The target is a copper-binding protein from Terriglobia.

Target sequence: MRSLVPSLLFLLVASGCQRNPLPQPVKEYRMSGEIVSMDAKSQTATVKHGKIDGWMEAMTMEYPVKDQQEFAKLKVGKKIQAKILVQGMDYWIAAASEDK

Starting minibinder sequence: ENMPSFSPEEREAFKELLRALLEIMREMAEKSKNPKEAEFLVKMFQENIEEYMDRIDEMSDEELMQFIELVADMAFKFIDWVINN

Structure prediction before any mutation:
Amino acid sequence: MRSLVPSLLFLLVASGCQRNPLPQPVKEYRMSGEIVSMDAKSQTATVKHGKIDGWMEAMTMEYPVKDQQEFAKLKVGKKIQAKILVQGMDYWIAAASEDK
Amino acid sequence: ENMPSFSPEEREAFKELLRALLEIMREMAEKSKNPKEAEFLVKMFQENIEEYMDRIDEMSDEELMQFIELVADMAFKFIDWVINN
């Protein structure tokens, strides 16, 4: 008699299969905060930001910046307004502008 | 047909696996370098799977396979985040 666990475990291990996961909707949020650090290797910015309505309380959080041109515009110590995109467990800064 | 099929028993086992996975993820978040951020990520994971949990019995085999792949993808992203943060 086959156990149910090996069948499910095999399917979960098949995460290396190249099937597409169930698509998740993309949600958009606005964020205001100050860049406290950046990492060019990972193309990430750590931002101390206020509450992001509908998504996150005020927090200091690391954000990938997928577009290198957007990343290159950012500077540590600057206050920014940003568009955040969220899809499943992915979240990133899609666009940002500096406050003066 | 090349698509796996899922029995009702396998669908129930997957629900139990998801509950166990959440418990493991909560423990990982508590022990992580950045527990507040990690706990927020666990809440994101939970919210993403909750909208599908009631549909597991009704999903086609293909939809369920896609959902399993989504769960695996999200869990690996969480684990990778915890290891690197």

All structures and outcomes here are computational predictions, judged at the binding interface, and none is measured.

The first step is I68E/K77L, and the predicted call is worse than the parent (the best design so far, replaced only when a step improves on it). Binder K77 forms a salt bridge with target D90, whereas leucine only grazes target M89. Binder position 68 trades hydrophobic contact with target L12 for a charged side chain against target L11. Either change could be costly.

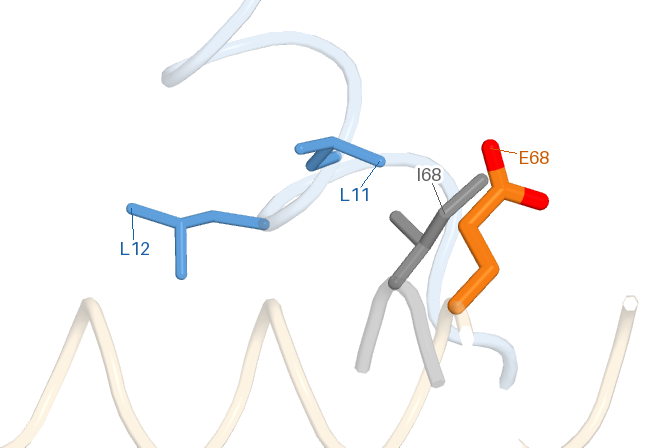
I68E beside target L11 and L12, with the old side chain gray, the new one orange and target residues blue. Dashes in these pictures mark polar contacts in a single prediction; the description keeps to bonds found in a majority of the models.

With L70Y/F76M, the modelled complex seems more loosely bound. Binder L70 rests against target P21, L22 and Q24, and the bulkier tyrosine keeps L22 and Q24 but misses P21. Binder position 76 has no stable target contact either way, so any effect there is probably indirect.

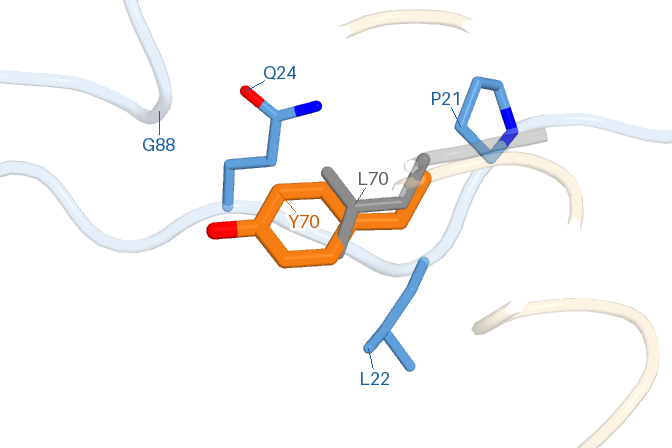
L70Y with target P21, L22, Q24 and G88.

Predicted affinity for F40P/I68E is severely compromised. Binder F40 lies on target W55 and M56, while proline sits against M56, M59 and M61, and binder E68 loses target L12. Binder K36 and E37 also leave target M59 and M61, which suggests that proline distorts this part of helix 2.

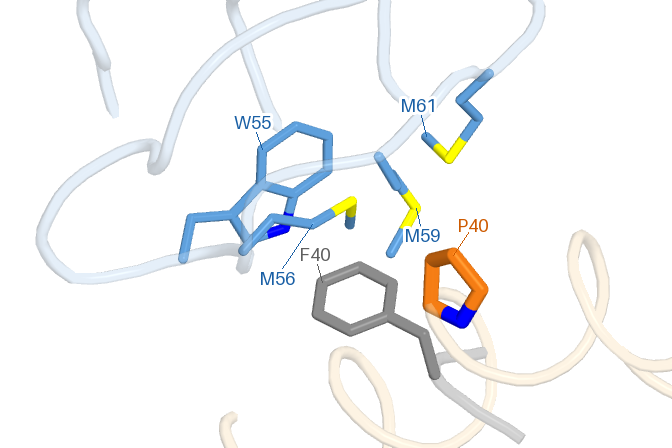
F40P with target W55, M56, M59 and M61.

For F14L/F45L/N48Y/F67R, the predicted call is far worse, and no reliable binding arrangement emerges. In the parent, binder F14, F45 and F67 contact target L8, M89 and L22 respectively, and binder N48 hydrogen-bonds to the backbone of target G88. With all of these disturbed together, no single mutation can be blamed.

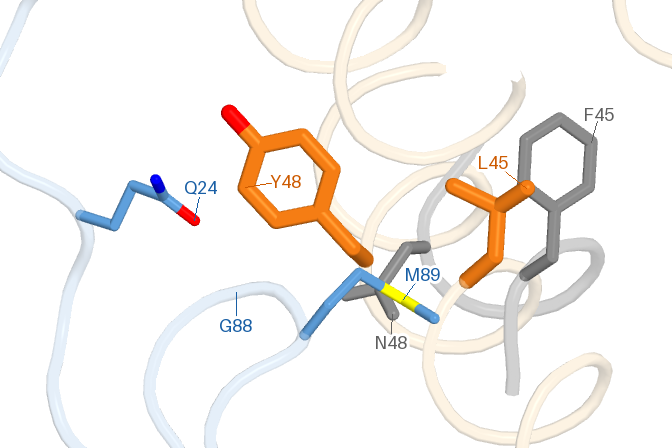
N48Y and F45L with target Q24, G88 and M89.

With F6I/F14M, the modelled complex seems about as tightly bound, and the parent stays. Binder position 6 gives up target L11, while methionine at 14 preserves the contact with target L8. The binder's hold on target L11 therefore looks dispensable.

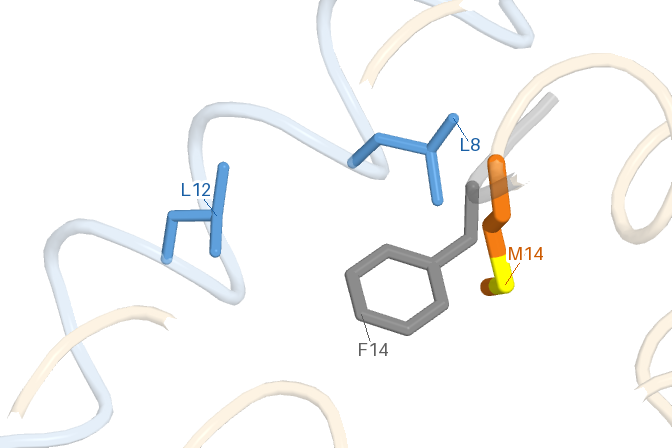
F14M with target L8 and L12.

Predicted affinity for F45M/N48F is severely compromised, and the binder cannot be placed with confidence. Phenylalanine cannot reproduce the hydrogen bond from binder N48 to target G88, and methionine replaces the ring that lies on target M89. Both steps that alter this pair fare very poorly, hinting that at least one of the two residues helps seat helix 2.

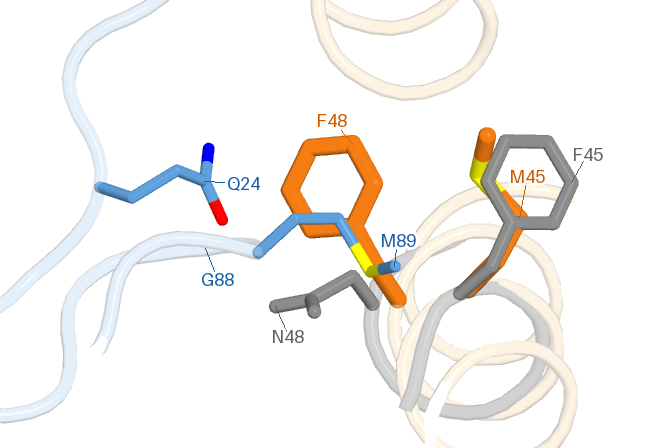
N48F and F45M, laid onto the parent's pose, with target Q24, G88 and M89.

For E10A/K36A/I68M/F76Y, the predicted call is worse. Binder positions 10 and 68 lose target L4 and L12, alanine at 36 hardly reaches target M59, and position 76 still has no stable partner. New contacts from binder F40 to target M61 and from binder E69 to target Q18 apparently do not compensate.

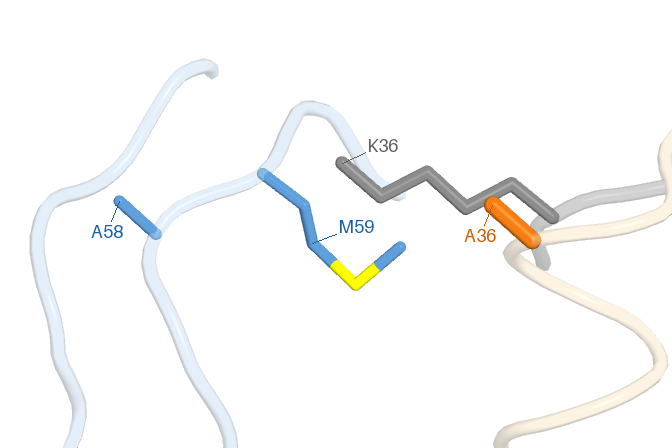
K36A with target A58 and M59.

With E39R/L41A, the modelled complex seems far more loosely bound and has no dependable pose. Binder E39 has no stable target contact in the parent, but L41 leans on target M89. Shortening it may leave that methionine too little cover in this parent, although the step does not separate the mutations.

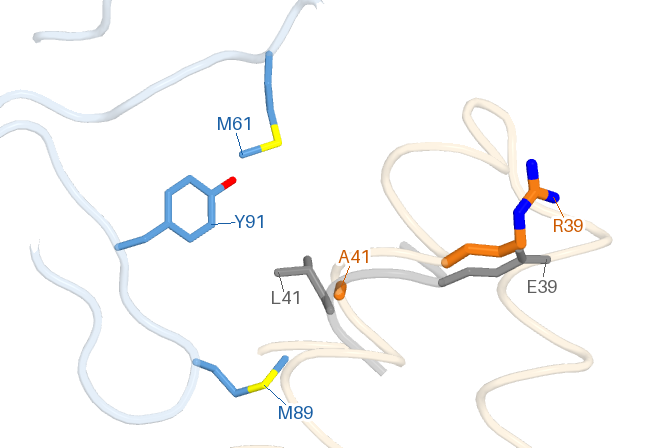
L41A and E39R with target M61, M89 and Y91.

Predicted affinity for K36P/E37K is compromised, and the binder shifts. Binder K37 keeps the contact with target M61, adding a salt bridge to target E62 and a hydrogen bond to the T60 backbone. Proline at 36, however, largely loses target M59 and may strain the helix, which could outweigh those polar gains.

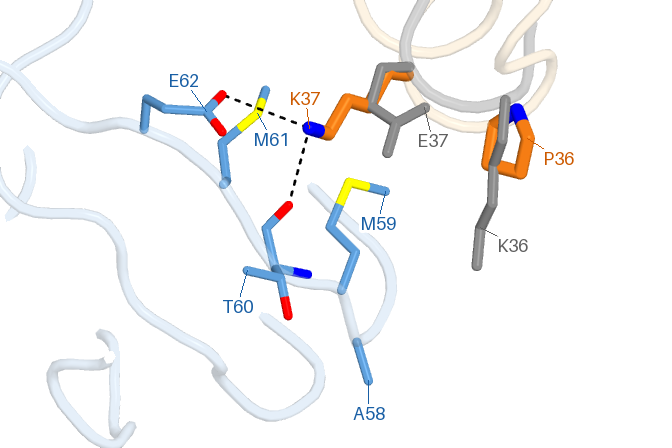
E37K and K36P with target A58, M59, T60, M61 and E62.

For E39R/W81M, the predicted call is better, and this becomes the parent. Binder W81 only brushes target Y91, whereas the flexible methionine settles against the ring, and binder F40 gains target M61. Binder R39 has no stable partner, so the contacts point to M81, without isolating it. Binder L70 loses target P21 here too, so that recurring loss is a weak explanation for earlier setbacks.

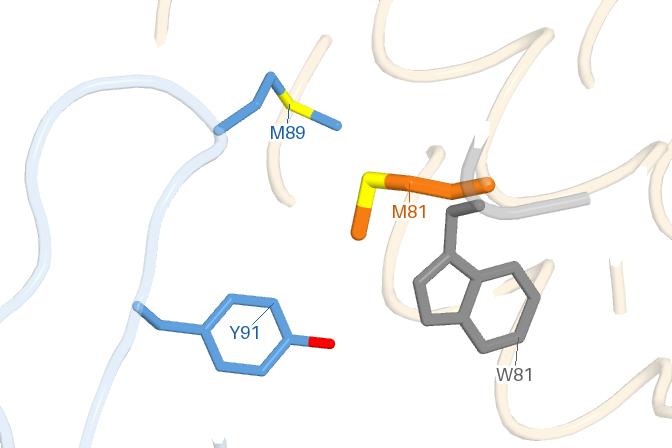
W81M with target M89 and Y91.

With E10N/Y52N/D73L/F78R, the modelled complex seems far more loosely bound. Binder Y52 lies on target L22 and hydrogen-bonds to Q24, and the shorter asparagine scarcely reaches either. Leucine at 73 swaps a salt bridge with target R19 for contact with P21. Arginine at 78 hydrogen-bonds to the target M89 backbone but brings charge to a greasy patch, and binder K77 loses M89. Binder position 10 has no stable contact before or after.

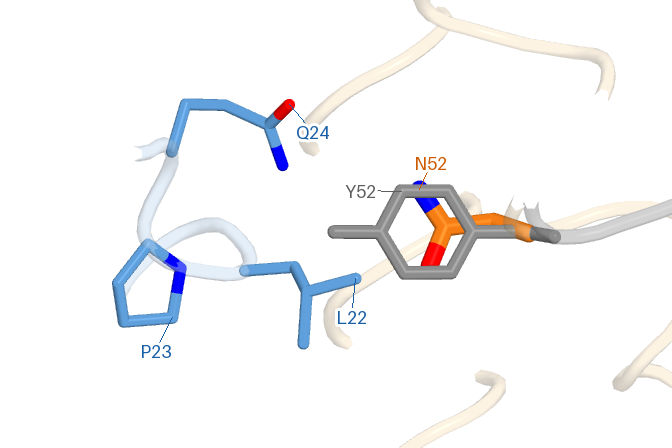
Y52N with target L22, P23 and Q24.

Predicted affinity for E37F/F40G is greatly improved, giving a new parent in a shifted pose. Binder E37 only skims the target, whereas phenylalanine nestles among target M56, M59, M61 and Y91, a hydrophobic cluster well suited to an aromatic ring. Glycine at 40 gives up most contact with target W55 and M56 but may make room for the shift. Binder R39 now forms a salt bridge with target E57, and binder M44 moves from target Y91 to V86. The gain comes even though binder F45 leaves target M89 and binder N48 loses its hydrogen bond to target G88.

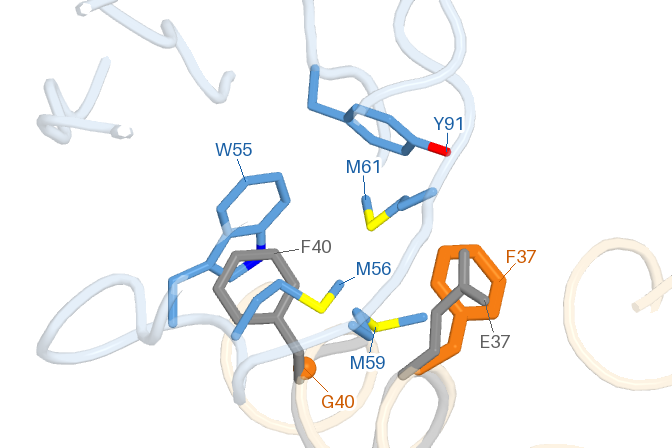
E37F and F40G with target W55, M56, M59, M61 and Y91, the old binder laid onto the new pose.

For R39K/F78W, the predicted call is worse. Binder K39 keeps the positive charge but loses the salt bridge to target E57, perhaps for lack of arginine's reach. Tryptophan at 78 contacts target M89 as phenylalanine does, while binder F37 slips off target M59. A new salt bridge from binder E69 to target R19 evidently does not make up the difference.

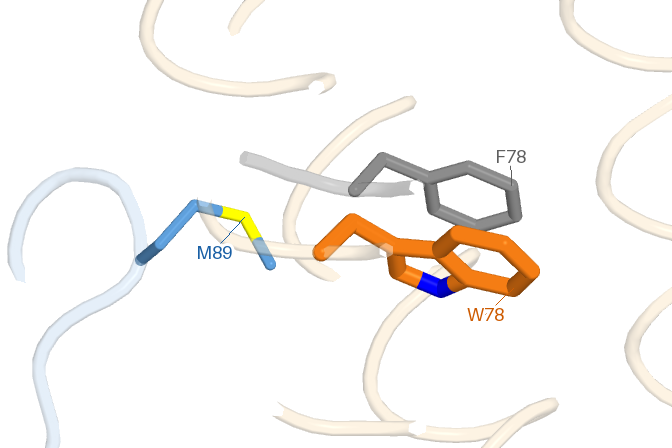
F78W with target M89.

With L22T/E51F, the modelled complex seems about as tightly bound, and neither mutation is kept. Binder position 22 has no stable target contact in either form. Binder F51 lies against target P25, which the glutamate only grazes, and binder E47 gains a salt bridge to target K27. The contacts do not explain why these additions bring no net benefit.

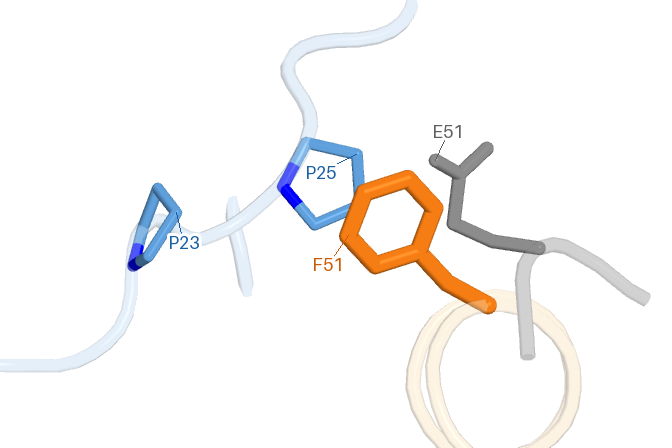
E51F with target P23 and P25.

Predicted affinity for F37D/M44E/E47D/M74L is severely compromised, with no trustworthy pose. Acids replace binder F37, which fills the methionine cluster, and M44, which covers target W55, V86 and M89. Burying charge on those surfaces is the likeliest cause. The step also alters binder E47, hydrogen-bonded to target Y29, and M74, which rests on target M89.

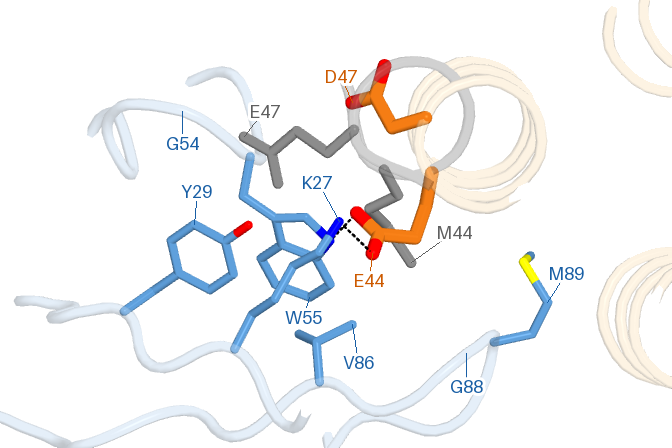
M44E and E47D with target K27, Y29, G54, W55, V86, G88 and M89.

For L41A/E47D/E51F/F67L, the predicted call is better, and all four mutations are kept. Binder D47 forms a salt bridge with target K27 in place of the hydrogen bond to Y29, F51 covers target P25, and L67 retains target L22. The backbone of binder G40 now hydrogen-bonds to target W55, and binder K43 to the target G54 backbone, though K43 nears the like charge of K27 and binder F37 loses target Y91. Binder A41 hardly touches the target and may let helix 2 settle closer. Both L41A and E47D appeared in very poor steps earlier, so their effects seem to depend on the surrounding residues.

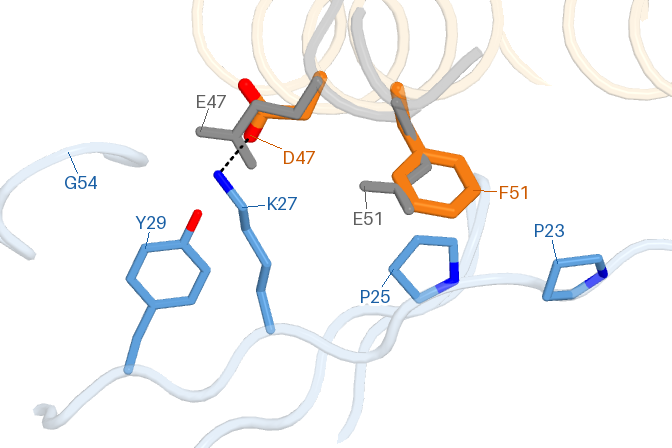
E47D and E51F with target P23, P25, K27, Y29 and G54.

This design, carrying E37F/E39R/F40G/L41A/E47D/E51F/F67L/W81M, is the best overall. It is predicted to bind far better than the start, with a confidently modelled interface.

Final sequence: ENMPSFSPEEREAFKELLRALLEIMREMAEKSKNPKFARGAVKMFQDNIEFYMDRIDEMSDEELMQLIELVADMAFKFIDMVINN

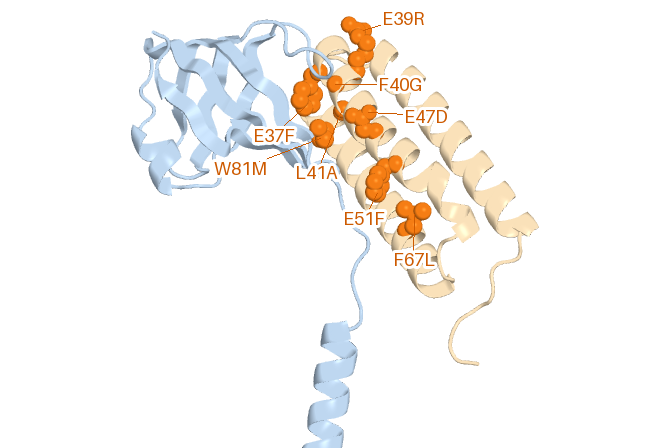
The final complex, with the target pale blue, the binder pale orange and the side chains that differ from the start as orange spheres.

The predictions favor a binder whose helices 2 and 3 cover the target's exposed methionines and neighboring aromatics. That means an aromatic at binder 37 against target M56, M59 and M61, paired with glycine at 40 beside target W55. Methionines at binder 44 and 81 suit target M89 and Y91, with binder F45, M74 and F78 completing the cover of M89. Along the target stretch from L22 to P25, the favored design has leucines at binder 67 and 70 and aromatics at 51 and 52.

Around this core, the predictions favor arginine at binder 39 for target E57, an acid at 47 for target K27, lysine at 77 for target D90 and asparagine at 48 for the target G88 backbone. They disfavor steps that put proline in helix 2, acids at binder 37 and 44 together, or an aromatic at 48 along with a change to F45. Since every step combines mutations, these preferences are best supported as combinations.